A minibinder against a putative sensory transduction regulator from Deinococcus hopiensis

The starting design is a 90-residue minibinder that lays the edge of its β-sheet against a strand of the target, with the face of the sheet covering a neighbouring helix. The target is a putative sensory transduction regulator from Deinococcus hopiensis, or possibly one domain of it. All structures and binding effects here are computed rather than measured, and may be mistaken.

Target sequence: MPSPNLPSVSKRSEQTVSNRPARSMASWTTLPFFLVTLSSASAGGAGGPAVTAPPTQVLAATPATVAKVFGTAGYRVTVSPASGNEDLSFTLVAGKYELGMWFSGCAGQGIDDACLRVTASIYDGPDAVKLTVEDVNRWNTHHYTHAYVLEDNTYVDSSFILRGGYTKAALLAWMQAYLDDLGDFEEEFFK

Starting design: MLLKRSARSEDGKSILIWQDEDDGELFLFVAKYADGESPDSAPLYLVTAKEFKKFVPDLTLEDLLKMSDEELAEVADKVYDLIMAEEEEN

A model of the two together, with the target as the first chain:
Amino acid sequence: MPSPNLPSVSKRSEQTVSNRPARSMASWTTLPFFLVTLSSASAGGAGGPAVTAPPTQVLAATPATVAKVFGTAGYRVTVSPASGNEDLSFTLVAGKYELGMWFSGCAGQGIDDACLRVTASIYDGPDAVKLTVEDVNRWNTHHYTHAYVLEDNTYVDSSFILRGGYTKAALLAWMQAYLDDLGDFEEEFFK
Amino acid sequence: MLLKRSARSEDGKSILIWQDEDDGELFLFVAKYADGESPDSAPLYLVTAKEFKKFVPDLTLEDLLKMSDEELAEVADKVYDLIMAEEEEN
């Protein structure tokens, strides 16, 4: 049973590239991927997309509104406030995935300060099959997320532009597309 | 977003009640941090109105805005413990 062990969410200072500002790095769980097989999609029930059209109201481009949108949609959200050299970040639990999320281009370090972008990230654990640059390049030619190898970990990231405001529908669609890609990534590389 | 209220129990379990200025909806964070520290020192766990109703069905978030600080600190303690219990189940 080849189950890549995904590391738990790592503290930013322990896994950041040395020259970058502090950022949160999340890891895929160390649990086996049996949750993916257990949740095999039922053929009936909810058609996709299951999310009804949320309001078209433009929301403020802040971590607080992002946290509320995800929390209301049923994701578990934990906020790590900025401290010292570490920027504000989220941990977001979405099914079996535990994602790191950070905000960039912010007017300040508060949860209610406007930001340009939010980025979601996850990486494999020490037991995962090591991917090559060619594997990662092949993924990137066919998908809108981007994968990369750094210090023997494989990461899959996606970003969403908040500046100017955003709608609930757009943010949730972005997250669903990201999660769908994570499932496809696992299916292609971690069998 | 507007912070409406906060309270803290003696062992540091805390609640922060926020209002979304766009739709008026209330939501909260719970945390645990040591006396003399700020919320900056600990993770904040989001609790939506729906989750709050599950944890404390006899109260609304609007009720929290009217409580004494002592009563609100008791709610913070209870909700924090329930959130931690759910985290352990998963």
């Amino acid at each position: 049973m080849p189950s890549p062990n995904l590391p738990s969410v790592s503290k930013r200072s322990e896994q950041t590239v040395s020259n970058r500002p502090a950022r949160s790095m999340a890891s895929w769980t160390t649990l086996p991927f049996f949750l993916v097989t257990l949740s095999s999609a039922s053929a009936g029930g909810a058609g996709g997309p299951a999310v009804t059209a949320p309001p078209t109201q433009v929301l403020a481009a802040t971590p607080a509104t992002v946290a509320k949108v995800f929390g209301t949609a049923g994701y578990r959200v934990t906020v790590s406030p900025a401290s010292g050299n570490e920027d504000l970040s989220f941990t977001l639990v979405a099914g079996k995935y535990e994602l790191g999320m950070w905000f960039s281009g912010c007017a300040g370090q508060g949860i209610d300060d406007a930001c340009l972008r939010v980025t979601a990230s996850i990486y494999d654990g020490p037991d995962a099959v090591k991917l090559t640059v060619e594997d990662v390049n092949r993924w990137n030619t066919h998908h809108y997320t981007h994968a990369y190898v750094l210090e023997d970990n494989t990461y899959v990231d996606s970003s969403f532009i908040l500046r100017g405001g955003y709608t609930k529908a757009a943010l949730l669609a972005w997250m669903q597309a990201y999660l769908d890609d994570l499932g496809d990534f696992e299916e292609e590389f971690f069998k | 977003m507007l912070l409406k209220r906060s309270a803290r129990s003696e062992d540091g379990k805390s609640i922060l009640i926020w209002q979304d200025e766009d739709d008026g909806e209330l939501f909260l964070f719970v945390a645990k941090y040591a006396d003399g520290e700020s919320p900056d020192s600990a993770p904040l766990y989001l609790v939506t109105a729906k989750e709050f109703k599950k944890f404390v069905p006899d109260l609304t978030l609007e009720d929290l805005l009217k409580m004494s600080d002592e009563e609100l600190a008791e709610v913070a303690d209870k909700v924090y413990d329930l959130i931690m219990a759910e985290e352990e189940e998963n």

On the binder's fourth strand, L44 and L46 make backbone hydrogen bonds to target V79 and V77, while Y45 rests on target T78. Binder D20, D23 and E25 form salt bridges with K68 on the target helix, and F27 lies against the same lysine. Binder W18 and F29 touch target I111, and M1 reaches A64, T65, K68 and D112. To one side, binder E51, E86 and E87 pair with target R76. Each mutant is made from, and compared with, the best design so far, called the reference.

1. E25M replaces a third-strand glutamate that lies against target K68 and pairs with its charge. By the score, the mutant is far inferior, and no reliable binding pose emerges. Methionine could still cover the lysine's hydrocarbon stem but cannot form a salt bridge, so the missing charge is the likely cause.

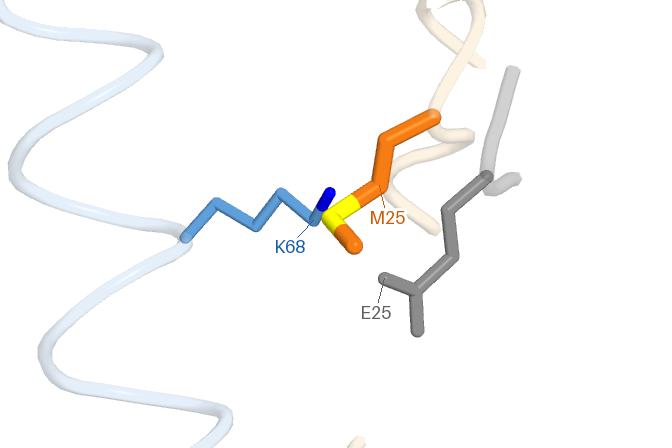
E25M placed on the reference pose beside target K68, with the old side chain gray, the new one orange and target residues blue. These views use one predicted model apiece and draw its polar contacts as dashes; the discussion ignores those that don't recur across predictions.

2. E51D shortens an acid in the binder's first helix that forms a salt bridge with target R76. The mutant is superior by the score and becomes the reference. D51 has no persistent contact with the target, so this salt bridge appears dispensable, though the contacts do not explain the gain.

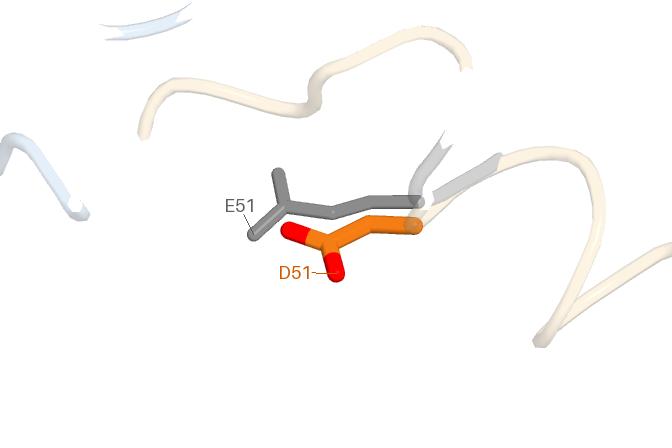
E51D with the earlier binder laid onto the new pose, and no target residue near enough to draw.

3. L44M alters a fourth-strand residue whose backbone hydrogen-bonds to target V79. The score puts it below the reference. The hydrogen bond survives, the methionine adds side-chain contact with V79, and binder M1 touches target K68 as the pose shifts. Nothing in these contacts accounts for the decline, and L44 stays.

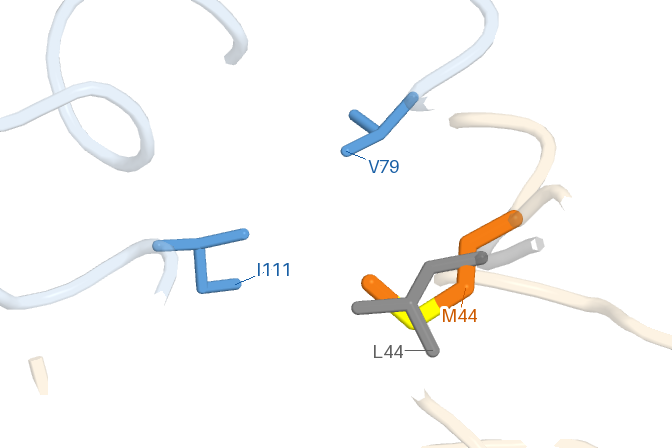
L44M with target V79 and I111.

4. L46F puts a ring in place of the leucine that touches target A67 and V77 and bonds to the V77 backbone. This mutant is superior by the score, and F46 is carried forward with D51. The ring keeps those contacts and extends to G71 and T72. Glycine leaves the helix surface open, and a flat, nonpolar ring probably covers it better than leucine does. The pose adjusts, with binder F29 trading target I111 for A67 and binder T48 leaving G71.

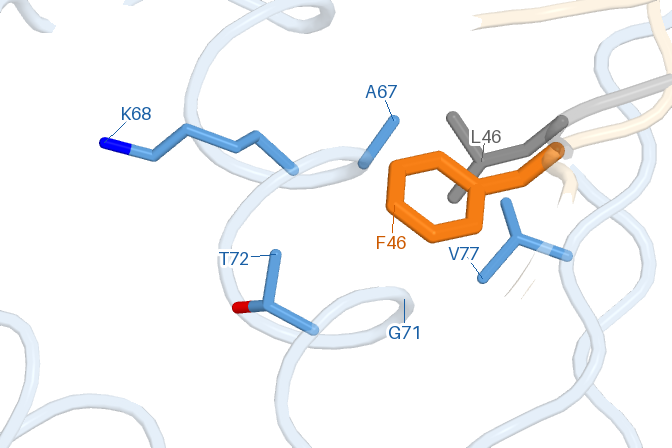
L46F with target A67, K68, G71, T72 and V77.

5. L16Q changes a second-strand leucine that has no regular contact with the target. The result is far inferior by the score. Glutamine makes no such contact either, yet the binder moves: its M1, D23 and F29 lose target D112, A53 and A67, while M1 picks up K68 and F29 regains I111. The effect is presumably indirect, perhaps because a polar side chain disturbs the packing that supports the sheet.

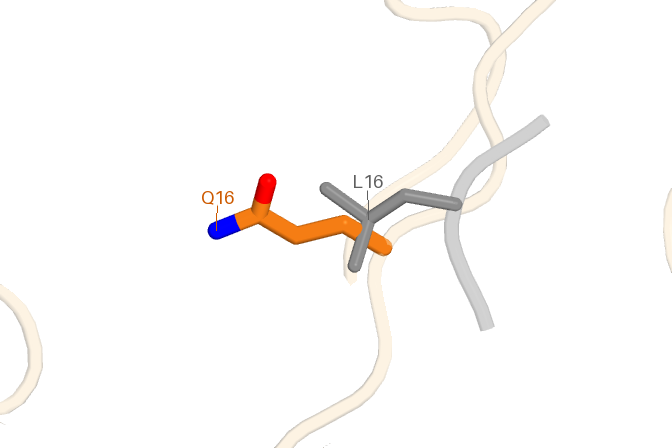
L16Q, with no target residue close enough to be drawn.

6. Y45W enlarges the fourth-strand aromatic that rests on target T78. The score barely distinguishes the mutant from the reference, so Y45 is retained. Despite a shift in pose, tryptophan touches the same threonine and nothing new, suggesting that the extra ring area goes unused.

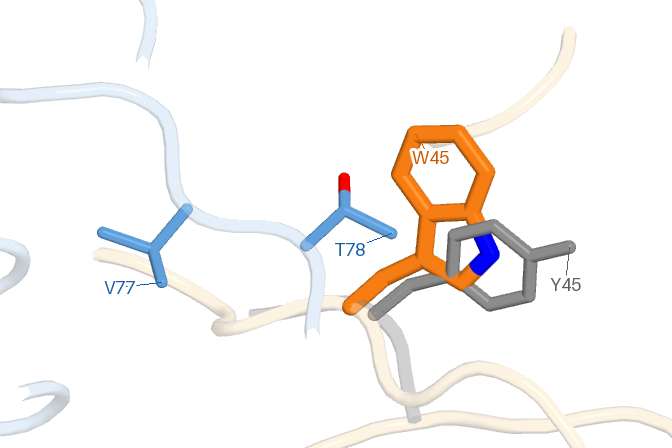
Y45W beside target V77 and T78.

7. D23N neutralizes a loop aspartate that forms a salt bridge with target K68 and lies against A53 and L59. By the score, this is much inferior. Asparagine only grazes target V51, T52, A53 and K68, and in the altered pose binder F29 loses A67 and F46 loses T72. Since the two side chains are nearly the same shape, charge is probably what holds this loop in place.

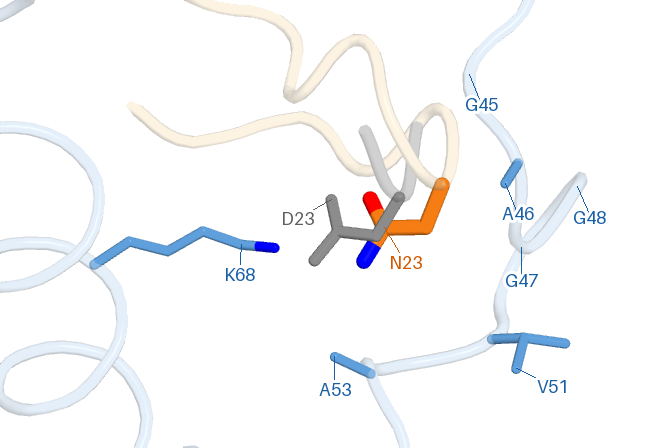
D23N with the earlier binder laid onto the new pose, near target V51, A53 and K68.

8. F46Y adds a hydroxyl to the ring that covers target A67, G71, T72 and V77. The mutant falls far below the reference by the score. Tyrosine keeps the backbone bond to V77 but touches K68 instead of T72, and binder E25 meets target T52 as the pose moves. The site may lack room, or a hydrogen-bonding partner, for a polar tip.

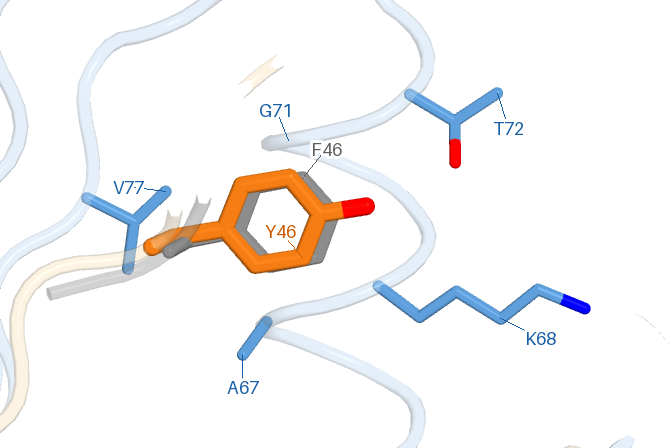
F46Y among target A67, K68, G71, T72 and V77.

9. D20N removes the charge from a second-strand aspartate that sits against target K68 and forms a salt bridge to it. It proves far inferior by the score, and the binder cannot be placed with confidence. D23 and E25 do not make up for the change, which suggests that the three acids work together around the lysine.

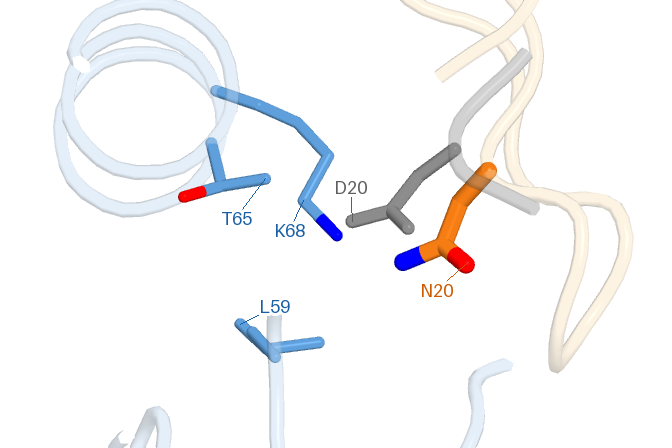
D20N placed on the reference pose, with target L59, T65 and K68.

10. F46M swaps the ring over target A67, G71, T72 and V77 for a flexible, nonpolar chain. The mutant is inferior by the score. Methionine keeps the backbone bond and exchanges T72 for K68, while binder F29 returns from A67 to I111 and T48 returns to G71. This resembles the arrangement with leucine, as though a slimmer side chain fills the site adequately but less completely.

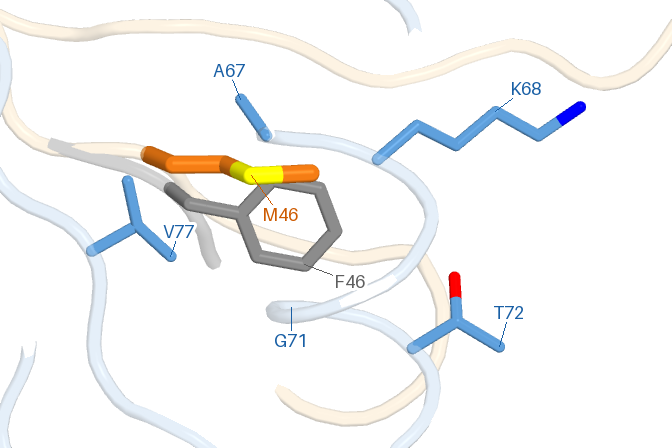
F46M against target A67, K68, G71, T72 and V77.

11. F46W brings a double ring to the same position, where phenylalanine spans the target helix and V77. The score is far inferior, with no dependable pose. Tryptophan is probably too bulky to fit while the two strands stay paired.

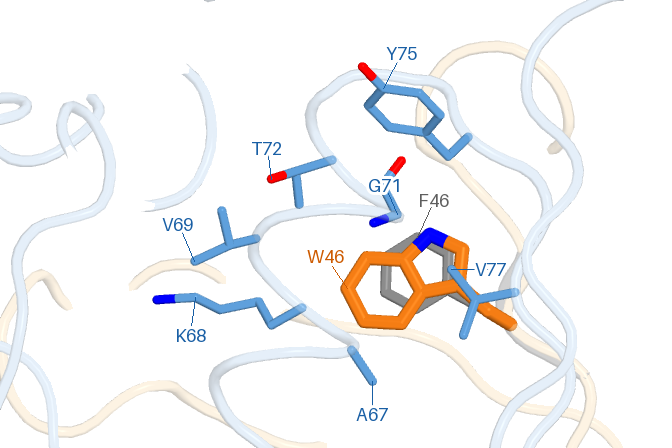
F46W placed on the reference pose, surrounded by target A67, K68, G71, T72, Y75 and V77.

12. E25K reverses the charge of the third-strand glutamate paired with target K68. By the score, the reference is far superior. The new lysine merely brushes target T52 and K68, and the displaced binder loses the contacts of D23 with A53, F29 with A67 and F46 with T72. Repulsion may contribute, but neutral methionine also fares badly here, so loss of the acid is the simpler explanation.

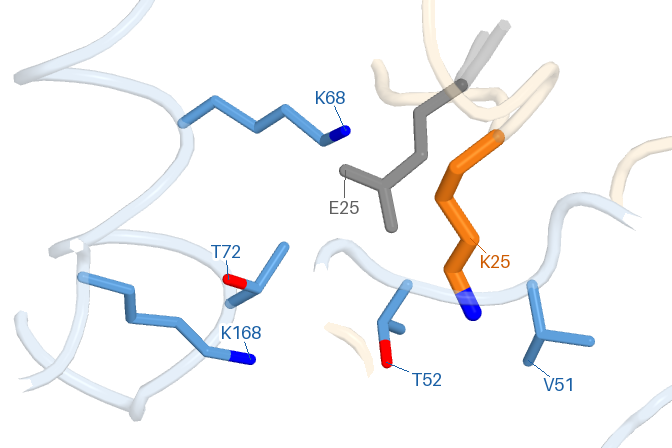
E25K near target V51, T52, K68 and T72.

13. L44M is now made with F46 present, again at the leucine whose backbone bonds to target V79. The score is essentially unchanged, and the reference keeps L44. Methionine preserves the bond and adds contact with V79, while binder F29 loses A67 in a shifted pose. In neither background does the added contact bring a predicted benefit.

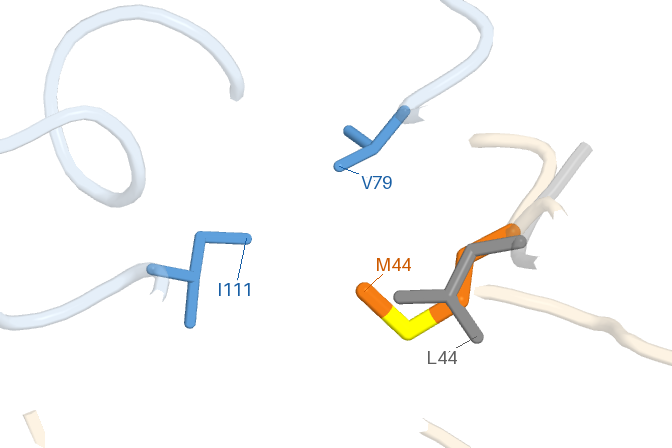
L44M in the F46 background, with target V79 and I111.

14. F46Q places an amide where the ring lies on target A67, G71, T72 and V77. This mutant is greatly inferior by the score and yields no convincing pose. Glutamine is close to methionine in size yet does worse, which points to polarity as the problem on this largely nonpolar patch.

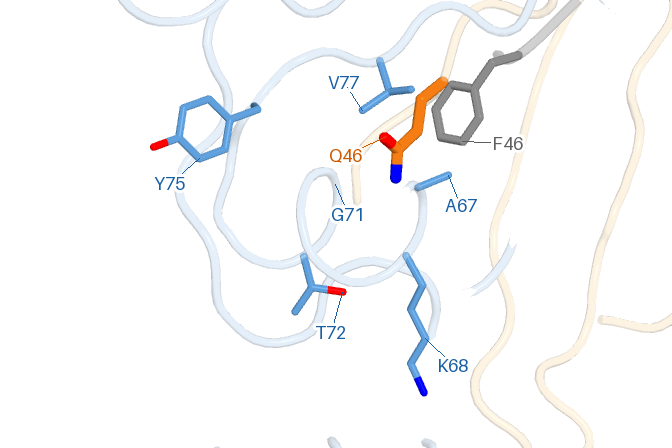
F46Q placed on the reference pose, with target A67, K68, G71, T72 and V77.

15. F29L trims the third-strand aromatic that touches target A67 and V79. The score drops a long way, and the docking becomes uncertain. Leucine is still hydrophobic, but it may be too short to bridge the target's helix and strand, or to brace the binder's own sheet.

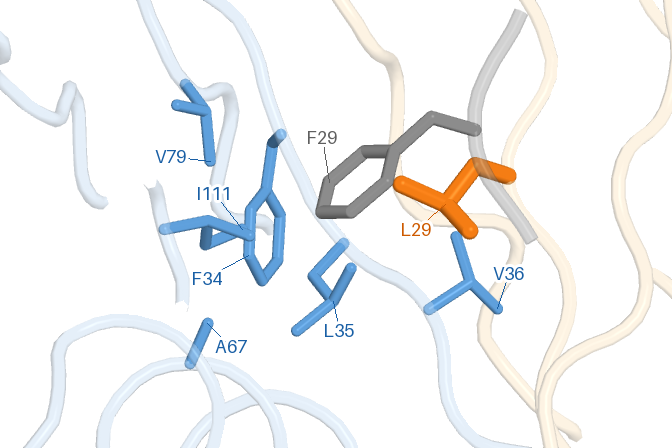
F29L placed on the reference pose, with target A67, V79 and I111.

16. S6E introduces an acid on the binder's first strand, where serine makes no lasting contact with the target. The mutant is superior by the score and becomes the reference. The pose shifts, but E6 also has no regular partner on the target, so the contacts leave the improvement unexplained.

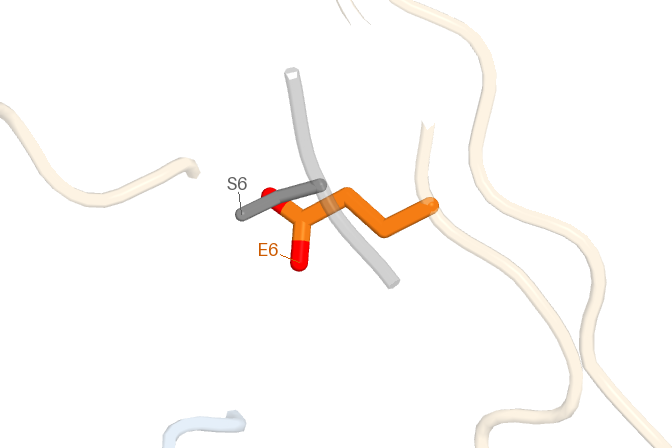
S6E, with no target residue within drawing range.

The best design overall is S6E/L46F/E51D, which is far superior to the start by the score and has a confidently predicted interface.

Final design: MLLKREARSEDGKSILIWQDEDDGELFLFVAKYADGESPDSAPLYFVTAKDFKKFVPDLTLEDLLKMSDEELAEVADKVYDLIMAEEEEN

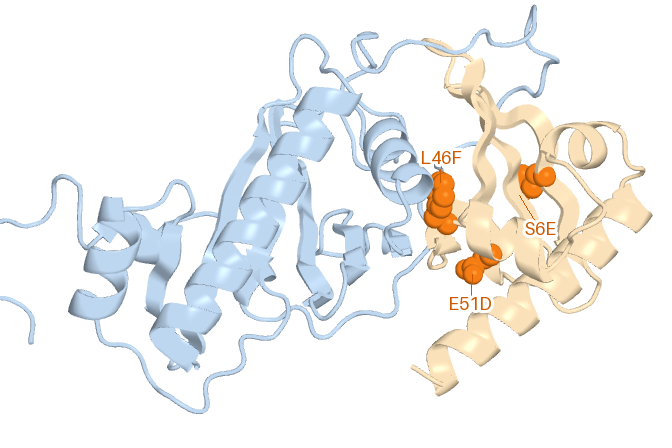
The final complex, with the target pale blue, the binder pale orange and the side chains that differ from the start as orange spheres.

In the final model, the strand pairing and all three salt bridges to target K68 remain. Binder D22 also lies against target L59 and hydrogen-bonds to the A60 backbone, while only E87 still pairs with target R76.

The predictions favor a binder that pairs an edge strand with target V77 and V79 and surrounds target K68 with acids. Binder positions 20, 23 and 25 each appear to need a carboxylate, so neutral or positive replacements are best avoided. Between the target's helix and strand, phenylalanine is preferred at both 29 and 46. Leucine is a poor substitute at 29, and at 46 leucine and methionine are second choices, while polar groups and the bulk of tryptophan are strongly disfavored. Position 45 accepts tyrosine or tryptophan, and methionine offers nothing over leucine at 44. The salt bridge from position 51 to target R76 seems unnecessary. Away from direct contact, the predictions favor keeping leucine at 16 rather than a polar amide, and prefer E6 and D51 for reasons the interface does not reveal.